A histidine on a β-strand was the most distinctive residue of this site on the RT0821/Lpp0805 family surface protein from Rhizobium. Around it lay strands and loops rich in glycine and alanine, and the binder was a 94-residue miniprotein. Nothing was measured in a lab; every structure and effect below was computed.

Target sequence: MGTGFGLSDNVDAGLTTQSTPAAQRKPVDSDETTIRNAVSSADLGRLKGDPLPWANTDTGSAGVVTGITQTQAGEVTCRDFTTTSHSFRGISKYRGTTCLTSSGEWKIVSFAKQD

Starting binder: MKYRFRVSKPGGAELDLEANNFKKAFMTMVFVLGAFAGDEEVIDIEYKLLAELDDKDFDDDDEEELEEEFKEALEELKEIAEENKITIVFERID

Predicted structure:
């Protein structure tokens, strides 16, 4: 399965933002980052399975996150999700996982286009 | 100029965003509507609007012309959204 659309070139661990805040104070957010923020901030009890919309006006893309499943393995909390993506390139679907690190940060650990 | 749009479903999620020009705001709102509705008719309209927007000059000086040119499309989108139980708001803010 290929890479995400317009995201950085390494999905496995490449989502670690190594940039200094001063160099990237207002970066163009990737769609992957936008989606992660939507998934991590979702209140699953209130959402109750409804589609969770996201949009990235910097890239001109939008979609809905569906199927958020939270798992807990010891102290590690992860959310698995699927999302659509609509843009000038057409409509695509992605599957991903984001996990809460010990620092309190959510990080994408996988993000891949679905056929 | 700045534009604001909101796309929401009754009892569900809502998206409320701003963009710094008409094309970004309108284009993104259309994509949200298409994704939120999931209906083939809405998606067909989305692709028609993509083609029209792709042909347009991105010059910020012409935003009032773009507003007028796409005014009818916006009203049609509002009607289609309502048929899918979706409310959209699109407005210029300064």
């Amino acid at each position: 399965m290929g890479t995400g659309f317009g995201l950085s070139d390494n999905v496995d661990a490449g989502l670690t933002t190594q940039s200094t805040p001063a160099a990237q104070r207002k970066p163009v957010d990737s769609d992957e980052t936008t989606i992660r923020n939507a998934v991590s901030s979702a209140d699953l009890g209130r959402l109750k399975g409804d589609p969770l919309p996201w949009a990235n006006t910097d890239t001109g893309s939008a979609g809905v996150v569906t199927g958020i499943t939270q798992t807990q393995a010891g102290e590690v909390t992860c959310r698995d999700f699927t999302t659509t993506s609509h843009s000038f390139r057409g409509i695509s679907k992605y599957r991903g996982t984001t996990c809460l690190t010990s620092s309190g940060e959510w990080k994408i650990v996988s993000f891949a286009k679905q056929d | 100029m700045k534009y604001r749009f909101r796309v929401s479903k009754p009892g569900g999620a809502e998206l409320d965003l701003e963009a710094n020009n008409f094309k970004k705001a309108f284009m993104t709102m259309v994509f949200v509507l298409g994704a939120f509705a999931g209906d083939e008719e809405v998606i067909d309209i989305e692709y028609k609007l993509l083609a029209e927007l792709d042909d347009k000059d991105f010059d910020d000086d012409d935003e009032e012309e773009l507003e007028e040119e796409f005014k009818e499309a916006l009203e049609e989108l509002k009607e289609i959204a309502e048929e899918n139980k979706i409310t959209i708001v699109f407005e210029r803010i300064d």

At the outset, the binder's second strand ran along target P53, W54, A55 and T57. Its first helix covered target G60 to V64 and reached H86, while its second helix met target H86, F88, G90 and I91. Substitutions always refer to the binder, and each mutant was built on and compared with the current lead, initially this design.

## Mutant 1: E46D

E46D was predicted to impair binding. Binder E46, on the second helix, had hydrogen-bonded to target H86 and rested against it. Aspartate, one methylene shorter, held no lasting contact, and the binder settled in a different position. Aspartate also favors helices less, so the lost bond need not have been the cause.

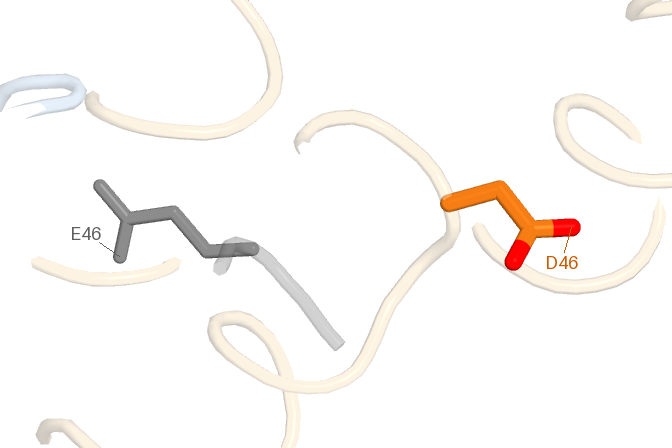
E46D, with the old binder laid onto the new pose and no target residue near enough to draw; close-ups show old side chains in gray, new ones in orange and target residues in blue. Throughout, dashed lines are the polar contacts of just the one model drawn; only those that persist from model to model count as bonds in the text.

## Mutant 2: F31W and E46P

Together, F31W and E46P were predicted to diminish binding sharply. Binder F31 had lain against target G60, H86 and S87, but the mutant could not be placed reliably. Tryptophan may have crowded that spot, or proline may have disrupted the second helix.

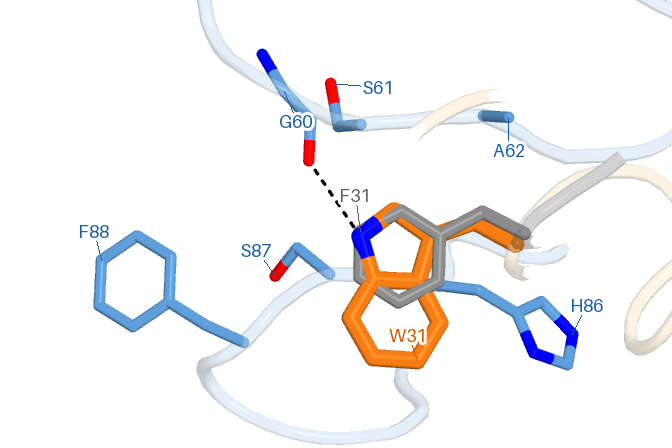
F31W beside target G60, A62, H86, S87 and F88.

## Mutant 3: E69I

E69I outperformed the start in silico and became the current lead. Neither side chain at this third-helix position held on to the target, so the effect was presumably indirect. Elsewhere, binder K24 gained a hydrogen bond to the backbone of target D58, E18 gained a backbone bond to target T57, and K23 met target F88, while some other contacts lapsed.

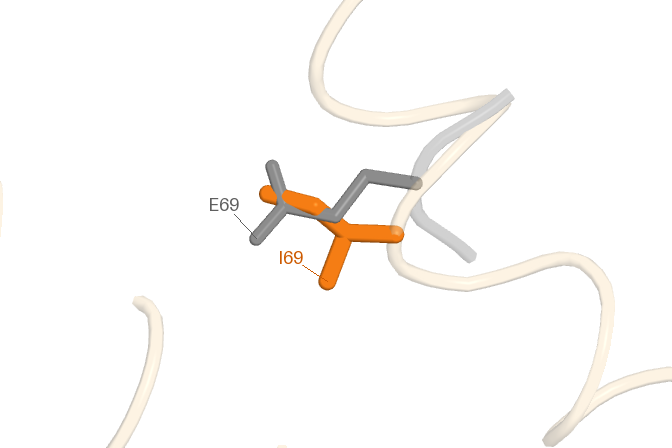
E69I, with the old binder laid onto the new pose and no target residue within drawing range.

## Mutant 4: L15I, A25G and F31N

L15I, A25G and F31N were jointly predicted to improve binding, and all were carried forward. On the second strand, I15 kept leucine's contacts with target P53 and W54 and added A55. Position 25 stayed out of the interface.

On the first helix, F31 had spread across target G60, A62 and H86 to F88. The smaller N31 still touched H86 and hydrogen-bonded to the backbone of G60. Glycine leaves its backbone accessible to an amide, and isoleucine suits a strand, but neither substitution was tested alone.

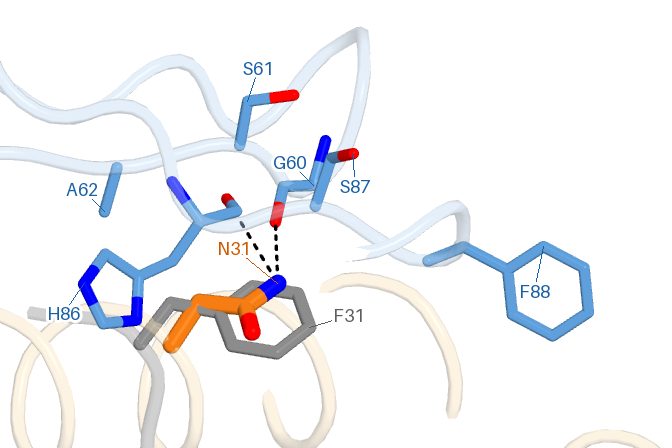
F31N with target G60, A62, H86, S87 and F88.

## Mutant 5: V32I, Y47M and D54K

The combination of V32I, Y47M and D54K was predicted to be deleterious. Binder I32 added target A55 to valine's contact with A62, while M47 and K54 kept their predecessors' contacts with target I91 and F88, respectively. However, binder L17 lost target A55 and A19 lost T57. Extra bulk at 32 may have nudged the neighboring strand away.

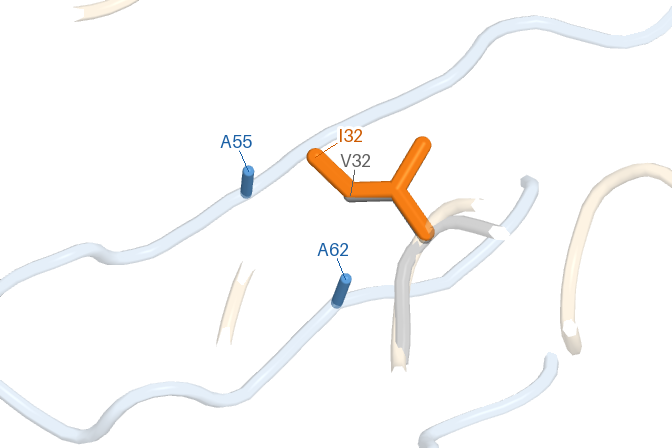
V32I next to target A55 and A62.

## Mutant 6: L17V, M27L and F36Y

With L17V, M27L and F36Y, the binder underperformed the current lead by a wide margin in silico. Binder L17 had covered target A55 and T57, whereas the shorter valine only grazed T57. L27 still met target G60, and Y36 still met target P53 and V64. Lost reach at 17 was the most visible explanation, though the other substitutions may have contributed.

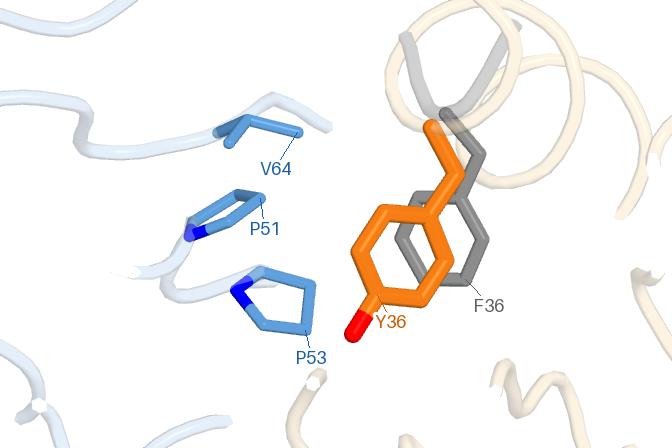
F36Y near target P51, P53 and V64.

## Mutant 7: I15Q, T28I and A35S

I15Q, T28I and A35S were predicted to impair binding severely. No dependable complex emerged. In the current lead, binder I15 had covered target P53 to A55, T28 had met T57 and G60, and A35 had sat against G63 and H86. Putting polar groups into the nonpolar contacts at 15 and 35 was a plausible cost.

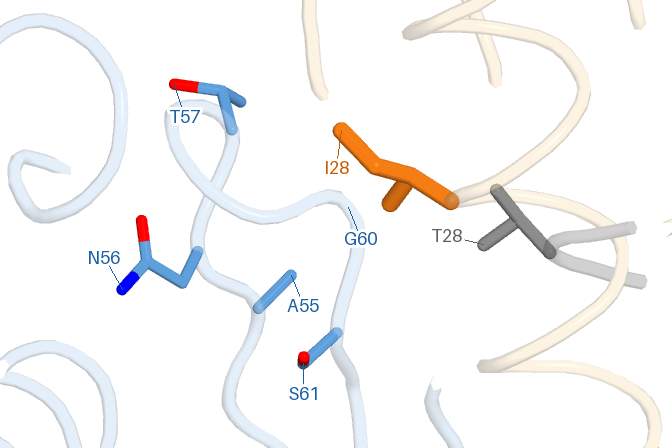
T28I alongside target A55, N56, T57, G60 and S61.

## Mutant 8: A13L, T28I and D54M

Binding was predicted to diminish with A13L, T28I and D54M. Binder L13 reached target P51 as well as P53, I28 kept threonine's contacts with target T57 and G60, and M54 only brushed target F88, which aspartate had rested against. Meanwhile, binder F5 and A19 lost target T57, and L17 lost A55. As in mutant 5, larger side chains may have lifted the binder's sheet.

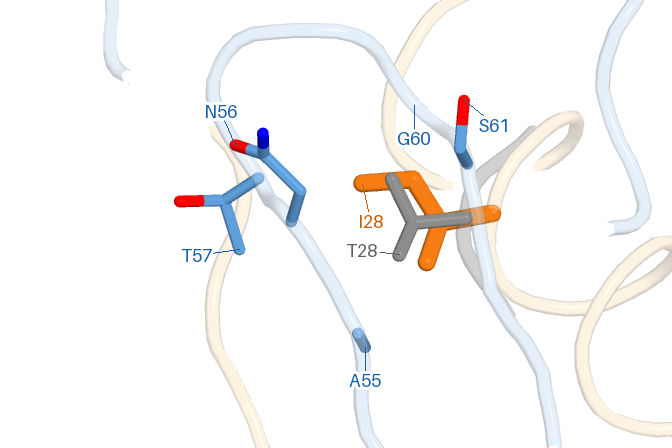
T28I with target A55, N56, T57, G60 and S61 around it.

## Mutant 9: L17M and F36M

The pair L17M and F36M was predicted to boost binding, giving a new current lead. Binder M17 touched target A55 and T57 just as leucine had. M36, on the first helix, retained target P53 but gave up V64. Flexible, unbranched methionine may have fitted these small residues better, although the contacts did not explain the gain or show which substitution mattered.

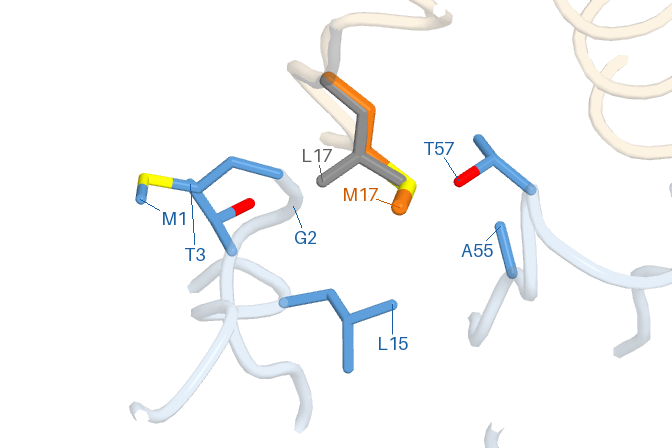
L17M, with the old binder laid onto the new pose, near target M1, G2, T3, L15, A55 and T57.

## Mutant 10: M17L and Y47Q

M17L with Y47Q underperformed in silico. The restored leucine still met target A55 and T57. In the current lead, binder Y47 had hydrogen-bonded to the backbone of target S87 and G90 and lain against those residues and I91; glutamine traded this for a bond to the backbone of F88. The cost could have come from either position, including the loss of methionine.

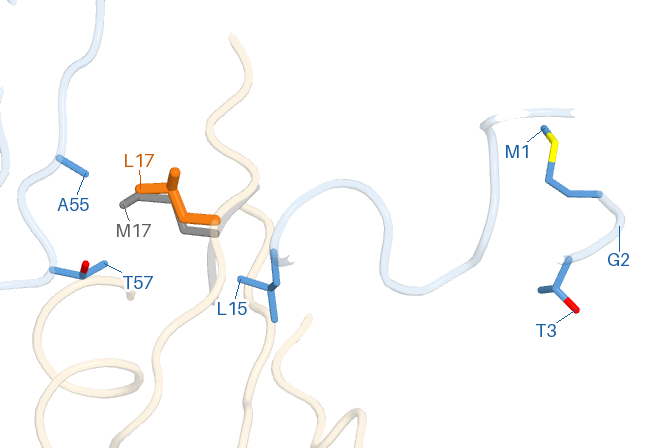
M17L beside target M1, G2, T3, L15, A55 and T57.

## Mutant 11: V89S

On its own, V89S was predicted to be strongly deleterious. Neither residue at this third-strand position engaged the target. Yet binder F5, I15 and M27 lost target T57, A55 and G60, respectively, while K24 picked up T57 and L50 picked up F88. Serine is polar and a poorer strand former than valine, so it may have weakened the fold supporting the interface.

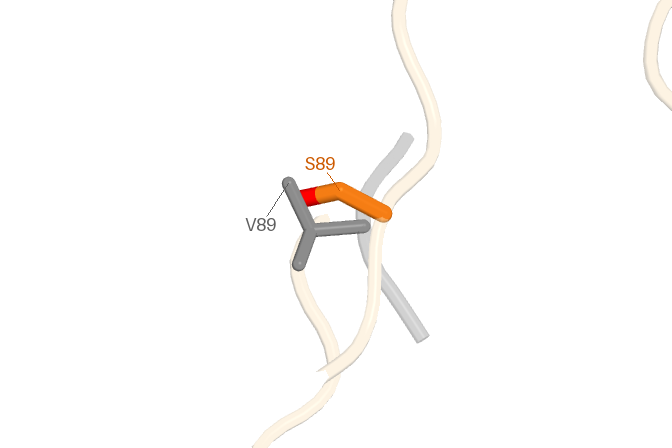
V89S, with no target residue close enough to draw.

## Mutant 12: V32A, E46K and Y47K

V32A, E46K and Y47K were predicted to be neutral overall and were not kept. Binder A32 only skimmed target A62, K46 touched target H86 without glutamate's hydrogen bond, and K47 lost tyrosine's contacts altogether. The second helix's hydrogen bonds therefore seemed dispensable, unless the smaller residue at 32 compensated.

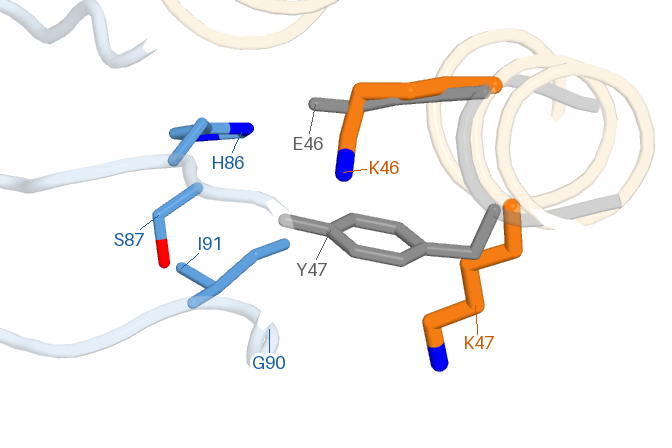
Y47K and E46K with target H86, S87, G90 and I91.

## Mutant 13: D39T

D39T was predicted to diminish binding. This loop position went from no stable contact to a light touch on target H86 and I91. Some other contacts formed nearby, but binder I15 lost target A55, M27 lost G60, and I43 lost H86. Aspartate often stabilizes turns, so replacing it may have altered how the adjoining helices sat.

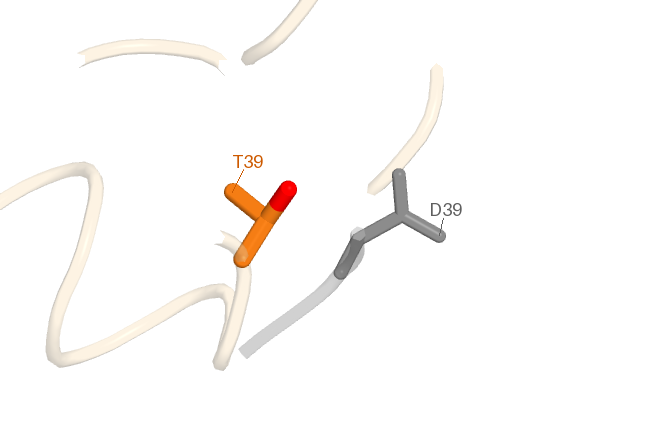
D39T, shown without target residues because none was near enough.

## Mutant 14: N84Y

N84Y left predicted binding essentially unchanged, and the current lead stood. At this third-helix position, the aromatic ring found no more of the target than asparagine had. Binder Y47 stopped lying against target G90, at no evident cost.

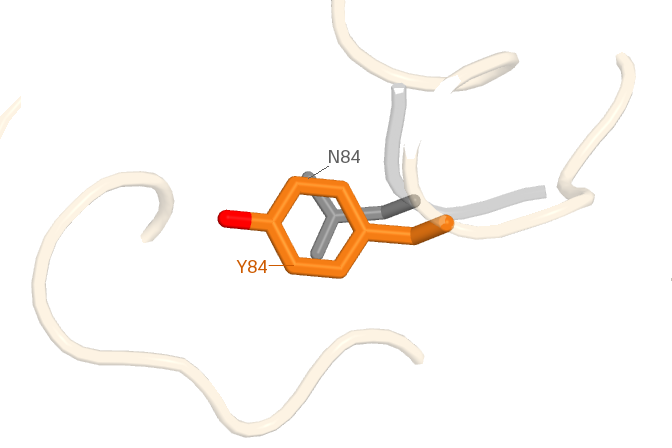
N84Y, with no target residue in drawing range.

## Mutant 15: M17H, E46D and L50I

In combination, M17H, E46D and L50I were predicted to impair binding. Binder H17 kept target T57 but exchanged methionine's nonpolar contact with A55 for a hydrogen bond to its backbone. I50 rested on target F88, which leucine had only grazed, and D46 again lost target H86. Since E46D had been unfavorable alone, it may have accounted for the result.

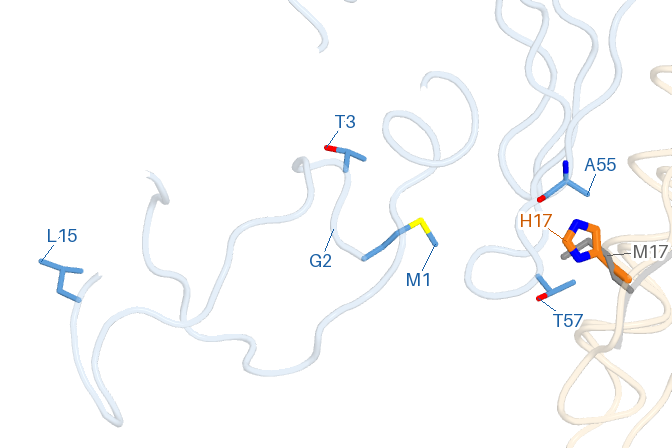
M17H near target M1, G2, T3, L15, A55 and T57.

## Mutant 16: E14V and E18V

The E14V and E18V mutant performed about like the current lead in silico and was set aside. Position 14 stayed clear of the target, position 18 still only brushed target T57, and binder I15 lost target A55. Strand side chains alternate direction, so these valines probably pointed away from the face formed by 13, 15 and 17.

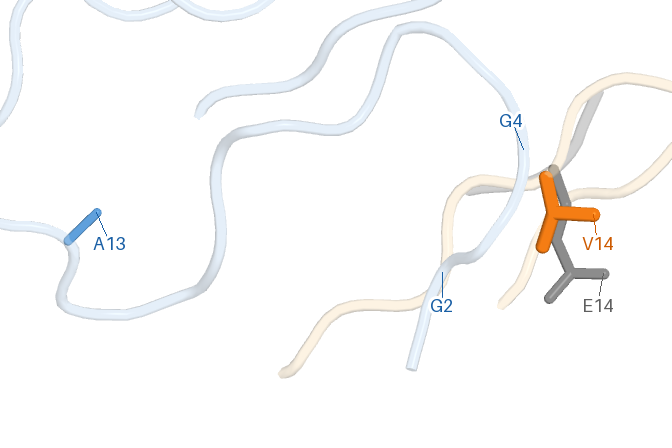
E14V with target G2, G4 and A13.

## Mutant 17: E46L and Y47L

Combining E46L and Y47L was predicted to be neutral, so neither was retained. Binder L46 lost target H86, and L47 made only glancing contact with target S87, F88 and G90. Elsewhere, binder N31 gained target S87 and I15 lost A55. The original hydrogen bonds again appeared optional, suggesting that E46D had suffered from something more specific, perhaps its poor fit to a helix.

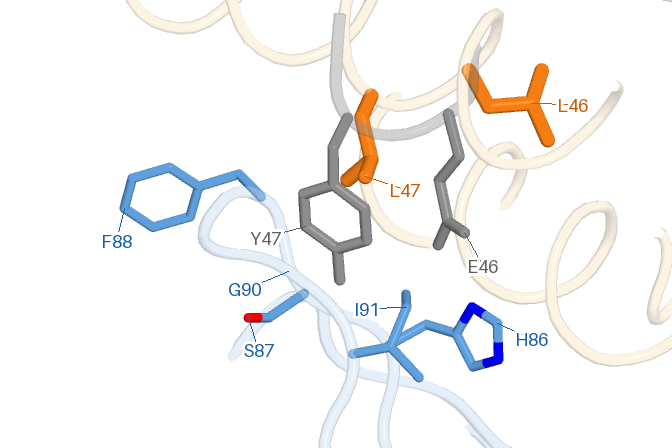
Y47L and E46L beside target H86, S87, F88, G90 and I91.

## Mutant 18: E18V, V32A and E46K

E18V, V32A and E46K had no clear effect on predicted binding and were not adopted. Binder V18 grazed target T57 as glutamate had, and A32 loosened valine's contact with target A62. This time K46 hydrogen-bonded to target H86, which is reasonable because histidine can either donate or accept such a bond.

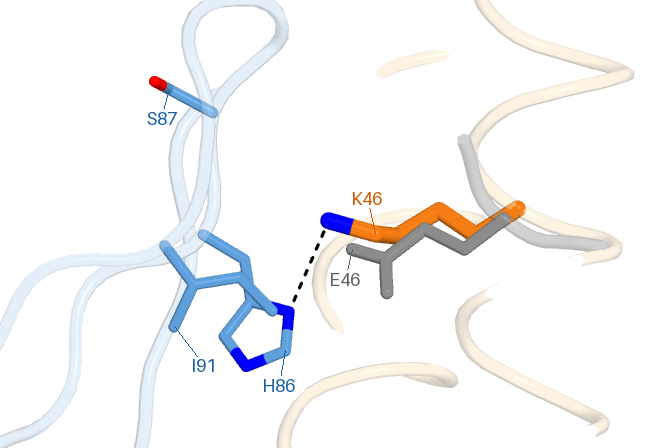
E46K with target H86, S87 and I91.

## What the predictions favored

The best design was mutant 9, carrying L15I, L17M, A25G, F31N, F36M and E69I. It far outperformed the start in silico, and its interface was modelled with confidence.

Final binder: MKYRFRVSKPGGAEIDMEANNFKKGFMTMVNVLGAMAGDEEVIDIEYKLLAELDDKDFDDDDEEELEEIFKEALEELKEIAEENKITIVFERID

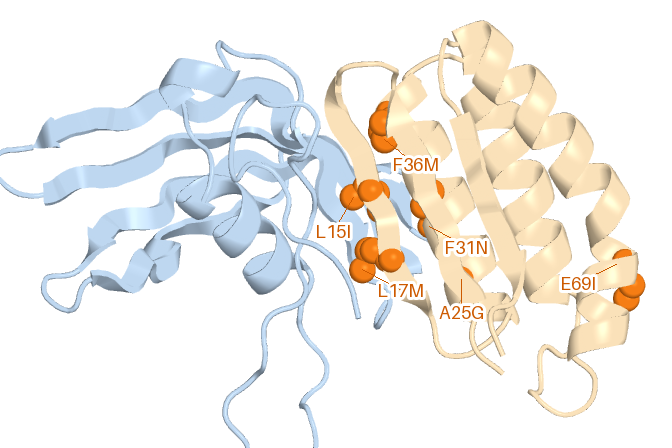
The whole final complex, with the target in pale blue, the binder in pale orange and side chains that differ from the start as orange spheres.

Across target P53 to T57, the predictions favored a nonpolar binder face: F5, a small A13, I15, and methionine at 17 and 36. Over target G60 to G63, they favored M27 with compact residues at 28, 32 and 35, plus N31 and K24 bonding to the backbone of target G60 and D58. Most of these preferences came from combined substitutions and remained tentative.

Near target H86 to I91, binder I43 supplied nonpolar contact, while 46 and 47 were more permissive. Glutamate and tyrosine there made hydrogen bonds, but lysine or leucine was tolerated in the combinations tried.

The clearest things to avoid, each predicted to be deleterious alone, were aspartate at 46, threonine at 39 and serine at 89. On weaker evidence, the predictions also argued against extra bulk at 13, 28, 31 or 32, a short side chain at 17, polar residues at 15 or 35, and proline in the second helix.